# Designing a minibinder against a halobacterial universal stress protein

The target is a nucleotide-binding universal stress protein of the UspA family, from Halobacteria. The binding site combines an exposed strand near the end of its chain with the side of a neighbouring helix.

Target sequence: MTFVVPFDGSELATAALDRAVTLGDALGEPVVAVSVVRRNDAPYARKKGWLDADEPFDLETIVERLREQVAEAAPDAEFRHTTIGRFTTDSEVARAIRGLTREVDATVVFVGSDNAGRIVSSLSSIGTKVATDVAYDVYIVRS

Starting binder, 81 residues: MEEEIEFEVGDFKVVVKPNDKLVTVRVSNPNRRDEIEFPPKKRSAKWLERLIEALKKAPSADSAILLLLMLIREERKERKR

A model of the two together, with the target as the first chain:
Amino acid sequence: MTFVVPFDGSELATAALDRAVTLGDALGEPVVAVSVVRRNDAPYARKKGWLDADEPFDLETIVERLREQVAEAAPDAEFRHTTIGRFTTDSEVARAIRGLTREVDATVVFVGSDNAGRIVSSLSSIGTKVATDVAYDVYIVRS
Amino acid sequence: MEEEIEFEVGDFKVVVKPNDKLVTVRVSNPNRRDEIEFPPKKRSAKWLERLIEALKKAPSADSAILLLLMLIREERKERKR
């Protein structure tokens, strides 16, 4: 059983990471923080605090800063990332997170509440089809 | 029977929506502001009984959440085998 936490450095994502680590420690389960980085999107990265205001886009810099934020909040958590196109939709971000959750065989995904409904919908492939193919559940952290 | 079933167990609000062989479960605790929402899945009546019993007997919100996560872990092991 592995807990996955989509992480973007926000307070809600950090709260979700803290909750996953607390519950993971209690249950003896590993935690993996996962980040999705949009290629060449320096304005977004600056808004998120992954780059300083005058820094050019550099993937290695962004990944290292996200890794540092994860390590500060959850020293024992594993960190992974993936890169997607600059102008991707939130549905495509959720699909990238779904790929990472499958790689680590996640059983529960911990998300902050700011976009939890959209993330849950995309991560689960929910519609009217049989949900027995869904490999994970979602834990929503509101604050 | 595709009606939502809503009930309270201690400080938890539980919403269950059975649909044929699929069950959506949401567990929320207004005092903790956390919600656990489970996508529609095939779940047995026995699993739901274990969930309800665990929530009724949990001494605290934290232990109820841990028991729920343990039930999810056991369900996952059974599906993989």

The binder begins with its fourth strand paired to the target's strand around Val138 to Arg142. Its second helix rests on the target's Leu23 and Leu27. All structures and outcomes here are computed, and none has been confirmed by experiment.

## Trial 1: p.Glu35Phe/p.Pro39Leu

This pair leaves predicted binding about level with the starting design. Phe35 lies against the target's Arg142 but gives up glutamate's salt bridge to it and the backbone hydrogen bond to Ile140. Leu39, which has the backbone NH that proline lacks, bonds to the target's Val138. These changes may offset each other, and neither substitution is kept.

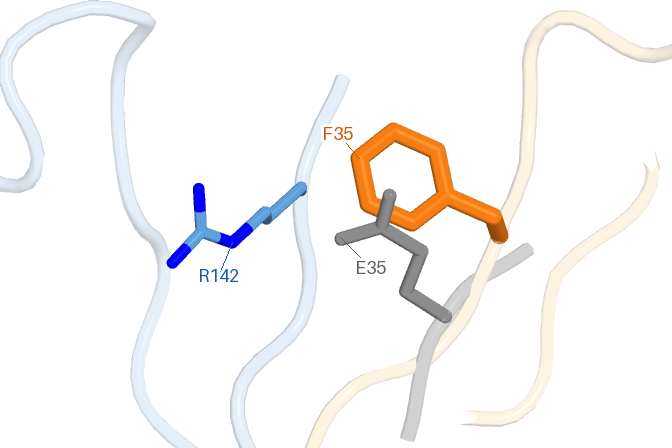
The p.Glu35Phe site beside target Arg142, with the old side chain in gray, the new one in orange and target residues in blue. Each close-up shows one of several predicted models, with close polar atoms joined by dashes; the text counts only contacts that most of the models share.

## Trial 2: p.Lys42Trp/p.Leu66Val

Expected affinity is essentially unchanged. In the binder's loop, Trp42 only grazes the target, as lysine did. On the helix, the smaller Val66 keeps contact with the target's Leu27 but no longer reaches Leu23 or Ala26. The starting design remains the current lead.

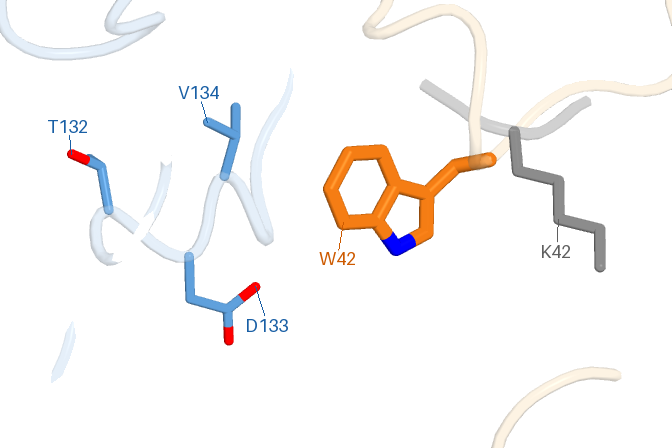
The p.Lys42Trp substitution near target Thr132, Asp133 and Val134.

## Trial 3: p.Arg43Tyr

This substitution is predicted to improve binding greatly. The binder's loop residue Arg43 formed a salt bridge with the target's Asp137, whereas tyrosine both hydrogen-bonds to that aspartate and packs against it. The binder's Ile36 and Lys42 also gain contacts nearby, so the more rigid ring may help settle the loop. This design becomes the current lead.

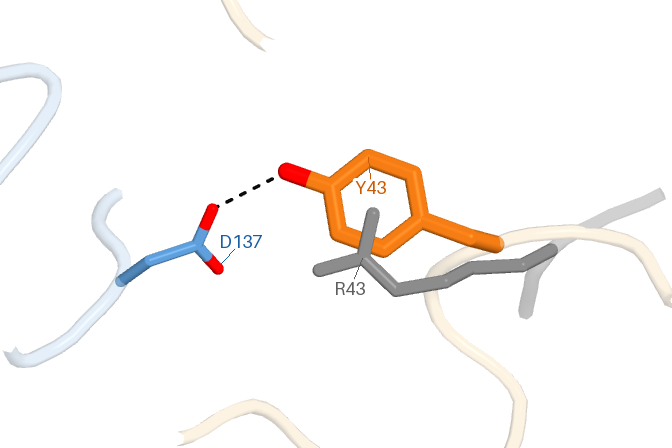
The p.Arg43Tyr substitution with target Asp137.

## Trial 4: p.Lys21Glu/p.Ile72Arg

Together these make little difference to predicted binding. Binder residue 21 has no lasting target contact in either form, while Arg72 forms a salt bridge with the target's Asp137, which isoleucine only brushed. The binder shifts, gaining backbone bonds at Arg33 and losing those made by Lys42. The pair is set aside.

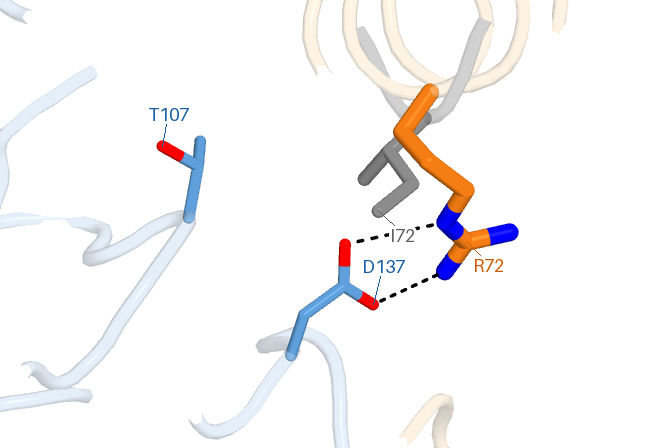
The p.Ile72Arg substitution with target Thr107 and Asp137.

## Trial 5: p.Arg32Glu/p.Arg79Met

The result is a predicted loss, and the current lead stays. Glu32 replaces a like-charge encounter with the target's Arg19 with a salt bridge, which looks favorable on paper. However, the binder's Arg32 also packed against Arg19, and Met79 loses a faint contact with the target's Asp133. The contacts do not clearly explain the loss or assign it to either substitution.

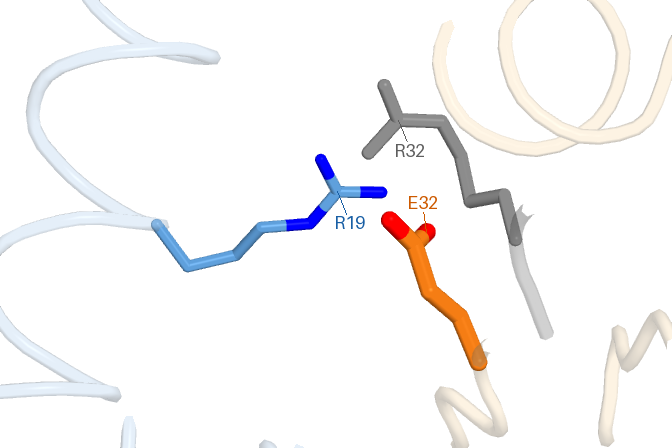
The p.Arg32Glu substitution facing target Arg19.

## Trial 6: p.Asp34Gly/p.Glu35Ala

This variant is expected to be a much weaker binder and is dropped. The binder's Asp34 engaged the target's Arg19 and Tyr139, and Glu35 formed a salt bridge with Arg142. Without them, no reliable binding arrangement emerges. Removing both charges probably contributes, and glycine may also loosen the strand.

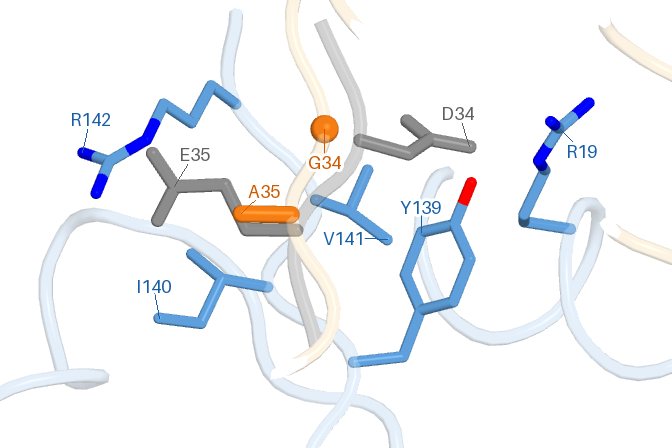
The p.Asp34Gly/p.Glu35Ala sites with target Arg19 and Tyr139 through Arg142.

## Trial 7: p.Arg33Asn/p.Pro39Ile

These substitutions are expected to enhance affinity, and both pass into the current lead. Where Arg33 hardly met the target, Asn33 makes backbone hydrogen bonds with Arg142 and Ser143. Ile39 trades proline's packing on the target's Val134 for glancing contacts. As the binder shifts, its Glu37 gains a hydrogen bond to the target's Ser124 and its Arg76 a salt bridge to Asp137. Longer strand pairing may contribute, though neither substitution can be credited alone.

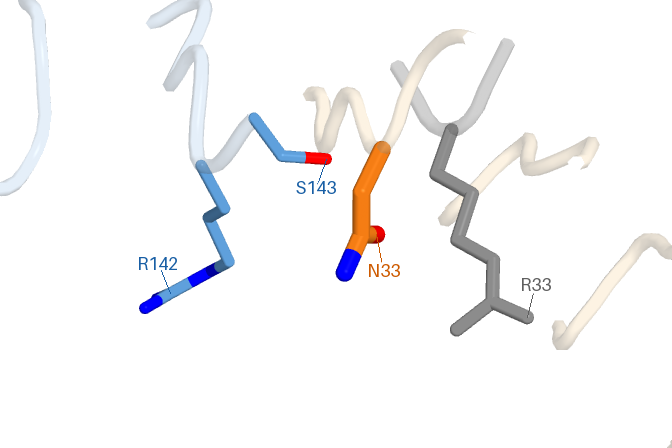
The p.Arg33Asn substitution beside target Arg142 and Ser143.

## Trial 8: p.Ile36Val

Removing a single methylene group brings a large predicted loss, so isoleucine stays. Both side chains on the binder's strand pack against the target's Tyr139, and the contacts therefore do not explain the drop. Valine may simply fill the space less well.

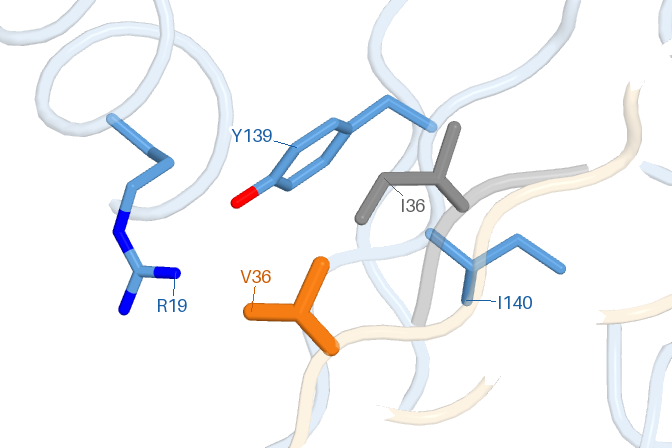
The p.Ile36Val substitution with target Arg19, Tyr139 and Ile140.

## Trial 9: p.Ile36Val/p.Glu37Leu

This combination is predicted to impair binding severely and is discarded. The strand pairing changes, with binder Val36 now bonding to the target's Val141 and Asn33 losing its backbone bond to Arg142. Leu37 packs on the target's Val138 and Ile140 but cannot make glutamate's hydrogen bond to Ser124. Since Val36 alone already carries a large predicted cost, leucine's share is unclear.

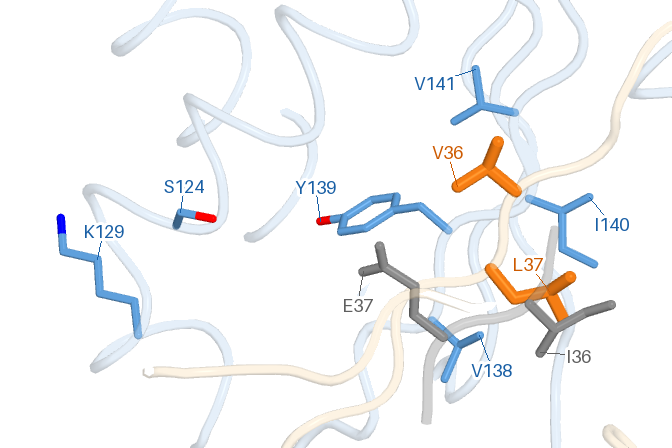
The p.Ile36Val/p.Glu37Leu sites with target Ser124, Lys129 and Val138 through Val141.

## Trial 10: p.Lys21Glu

On its own, this charge reversal is expected to reduce affinity sharply. The binder's Lys21 only skimmed the target's Ile126, yet with glutamate there, the bonds from Asn33 to the target's Arg142 and Ser143 disappear, as does that from Glu37 to Ser124. The effect seems indirect, and it may depend on the surrounding design, since the pair in trial 4 showed no predicted loss. Lysine is retained.

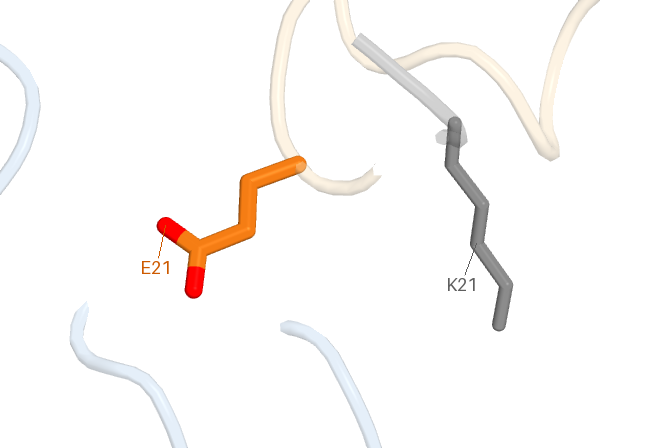
The p.Lys21Glu site, with no target residue close enough to draw.

## Trial 11: p.Glu37Tyr

A much weaker binder is expected here, leaving the current lead in place. Tyr37 preserves the backbone bond to the target's Val138 and packs on Val120 and Ile140, but the hydrogen bond to Ser124 is gone. Added hydrophobic contact apparently does not replace what the carboxylate provides.

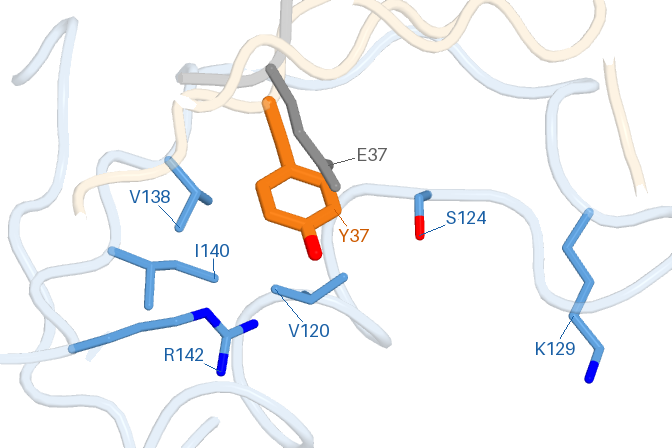
The p.Glu37Tyr substitution among target Val120, Ser124, Lys129, Val138, Ile140 and Arg142.

## Trial 12: p.Ile72Arg

This time the arginine gives a predicted gain and joins the current lead. Isoleucine scarcely reached the target's Asp137, whereas the longer, positively charged side chain packs against it and forms a salt bridge. The binder's Leu22 also picks up contact with the target's Ile126. Glu21 may have masked this benefit in trial 4, although the underlying design differed too.

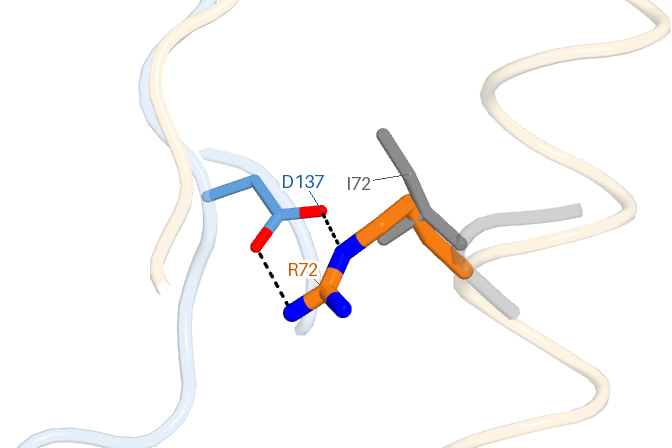
The p.Ile72Arg substitution with target Asp137.

## Trial 13: p.Thr24Ser

This conservative change is predicted to impair binding greatly and is not kept. Neither residue, on the binder's third strand, holds a steady target contact. Even so, the binder slides, with Glu37 now pairing with the target's Ile140 and Asn33 losing its backbone bond to Arg142. Threonine favors strands more than serine does, so it may support the sheet that presents these residues.

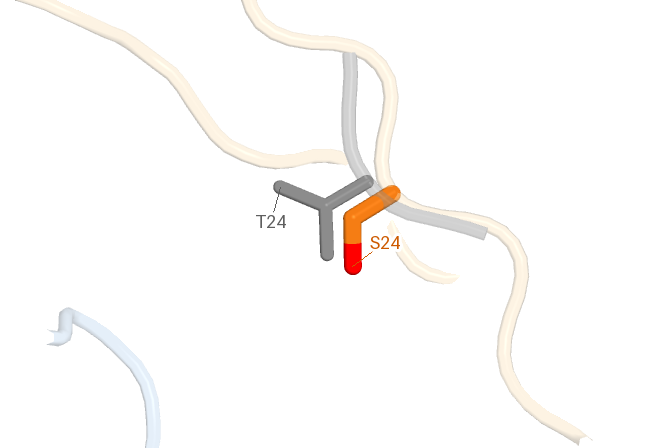
The p.Thr24Ser site, with no target residue near enough to show.

## Trial 14: p.Asn33Asp

Predicted binding holds steady, and the current lead keeps asparagine. Asp33 maintains the backbone bonds to the target's Arg142 and Ser143 and adds another to Ser143, but forms no salt bridge. This binder position appears to work mainly through its backbone, which both side chains allow.

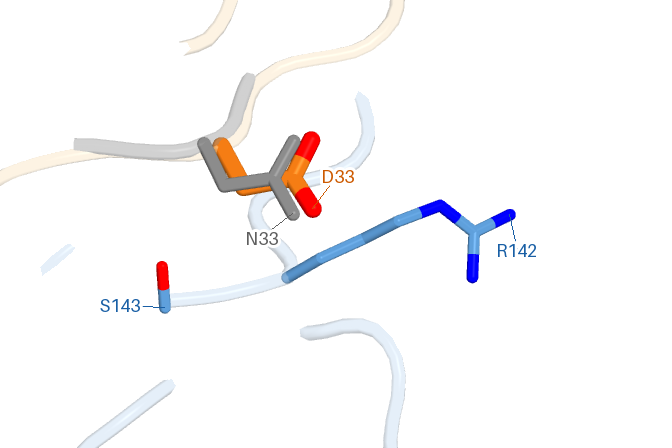
The p.Asn33Asp substitution beside target Arg142 and Ser143.

## Trial 15: p.Leu66Ala

No appreciable change in affinity is expected. The binder's Leu66 packed on the target's Leu23 and Leu27, while alanine just grazes Leu23. Together with valine in trial 2, this suggests that bulk here is dispensable, perhaps because the binder's Ile65 and Leu69 cover the same patch. The current lead is unchanged.

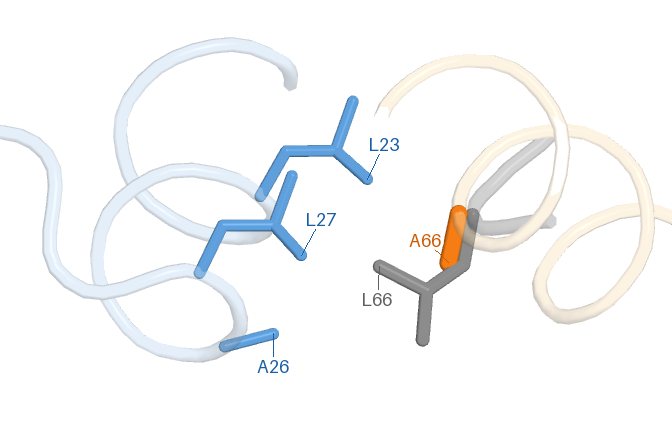
The p.Leu66Ala substitution opposite target Leu23, Ala26 and Leu27.

## Trial 16: p.Val23Ile

This substitution is predicted to be neutral and is not carried forward. Residue 23 of the binder's third strand makes no sustained target contact in either form. Both side chains are hydrophobic and beta-branched, so they probably serve the fold equally well.

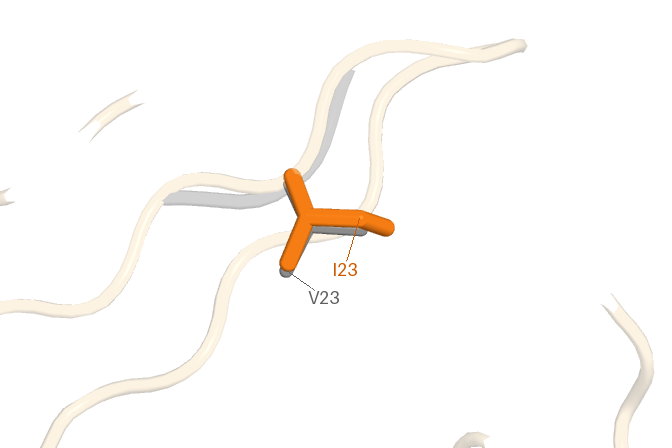
The p.Val23Ile site, with no target residue within drawing range.

## Trial 17: p.Glu37Leu/p.Phe38Met

The pair is expected to reduce affinity, so the current lead stands. Leu37 loses glutamate's bonds to the target's Ser124 and Lys129 and moves onto Asp137 and Tyr139. Met38 leaves Asp137 and takes over the backbone bond to Val138. The binder's strand has slipped by one residue, a plausible reason for the loss, though either substitution could be responsible.

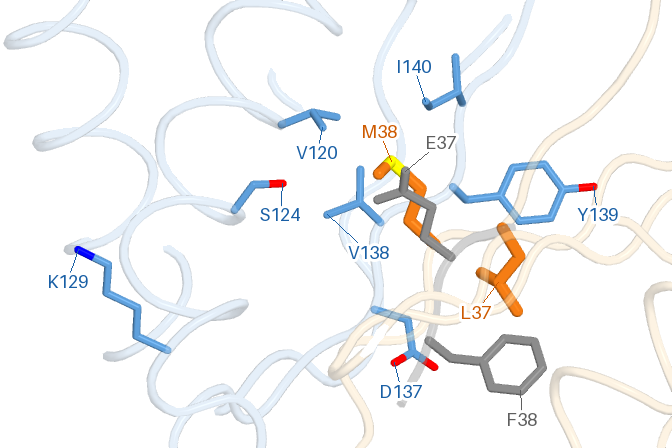
The p.Glu37Leu/p.Phe38Met sites with target Val120, Ser124, Lys129 and Asp137 through Ile140.

## Trial 18: p.Glu37Asp

Shortening this side chain produces a large predicted loss, and glutamate stays. Asp37 gives up the bonds to the target's Ser124, Lys129 and Val138, pairing instead with Ile140 and forming a salt bridge with Arg142. The binder's Asn33 loses its backbone bond to Arg142 in the shift. Charge alone seems insufficient, as every replacement tried at position 37 loses the Ser124 bond.

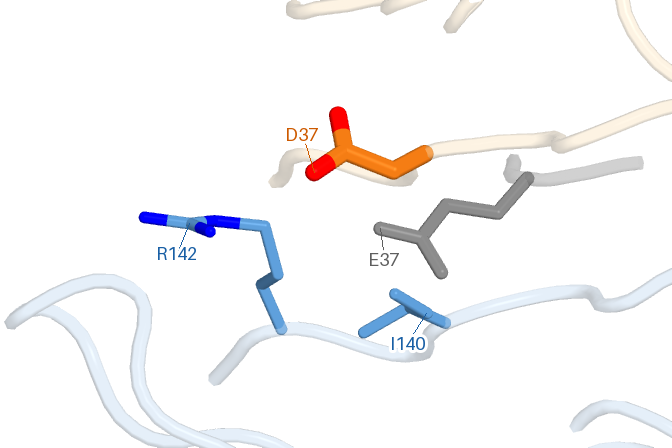
The p.Glu37Asp substitution with target Ile140 and Arg142.

## The final design

The best design overall is the one from trial 12, carrying p.Arg33Asn/p.Pro39Ile/p.Arg43Tyr/p.Ile72Arg. It is expected to be a much stronger binder than the starting design, and its interface is modelled with confidence.

Final sequence: MEEEIEFEVGDFKVVVKPNDKLVTVRVSNPNRNDEIEFIPKKYSAKWLERLIEALKKAPSADSAILLLLMLRREERKERKR

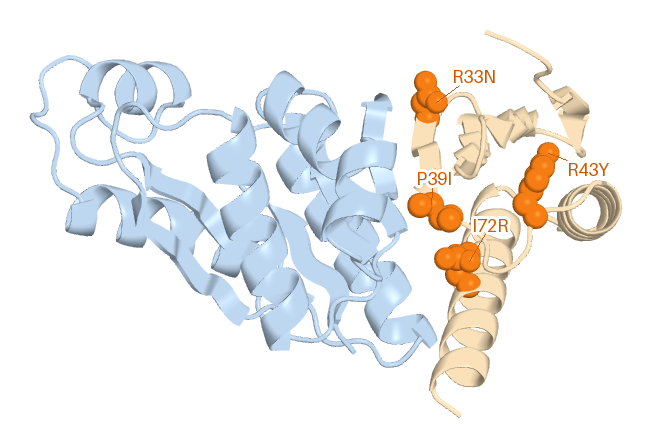
The final complex, with the target in pale blue, the binder in pale orange and the side chains that differ from the start as orange spheres.

## What this target wants from a binder

The predictions favor a strand that pairs with the target from Val138 to Ser143, using the backbones of binder residues 33, 35 and 37. Asparagine or aspartate suits position 33. Acidic residues at 34 and 35 meet the target's Arg19 and Arg142, isoleucine at 36 rests on Tyr139, and glutamate at 37 has the length and polarity to reach Ser124.

On the binder's helix, hydrophobic residues at 65 and 69 cover the patch around the target's Leu23 and Leu27, while position 66 tolerates smaller side chains. Arginines at 72 and 76 complement the target's Asp137. Tyrosine at binder position 43 brings a large predicted gain when introduced, although it has no steady contact in the final complex.

The predictions argue against stripping binder positions 34 and 35 together, shortening Ile36, or replacing Glu37 with a shorter or more hydrophobic residue. They also favor keeping the binder's Lys21 and Thr24, which make little or no target contact but appear to help hold the strand pairing in place.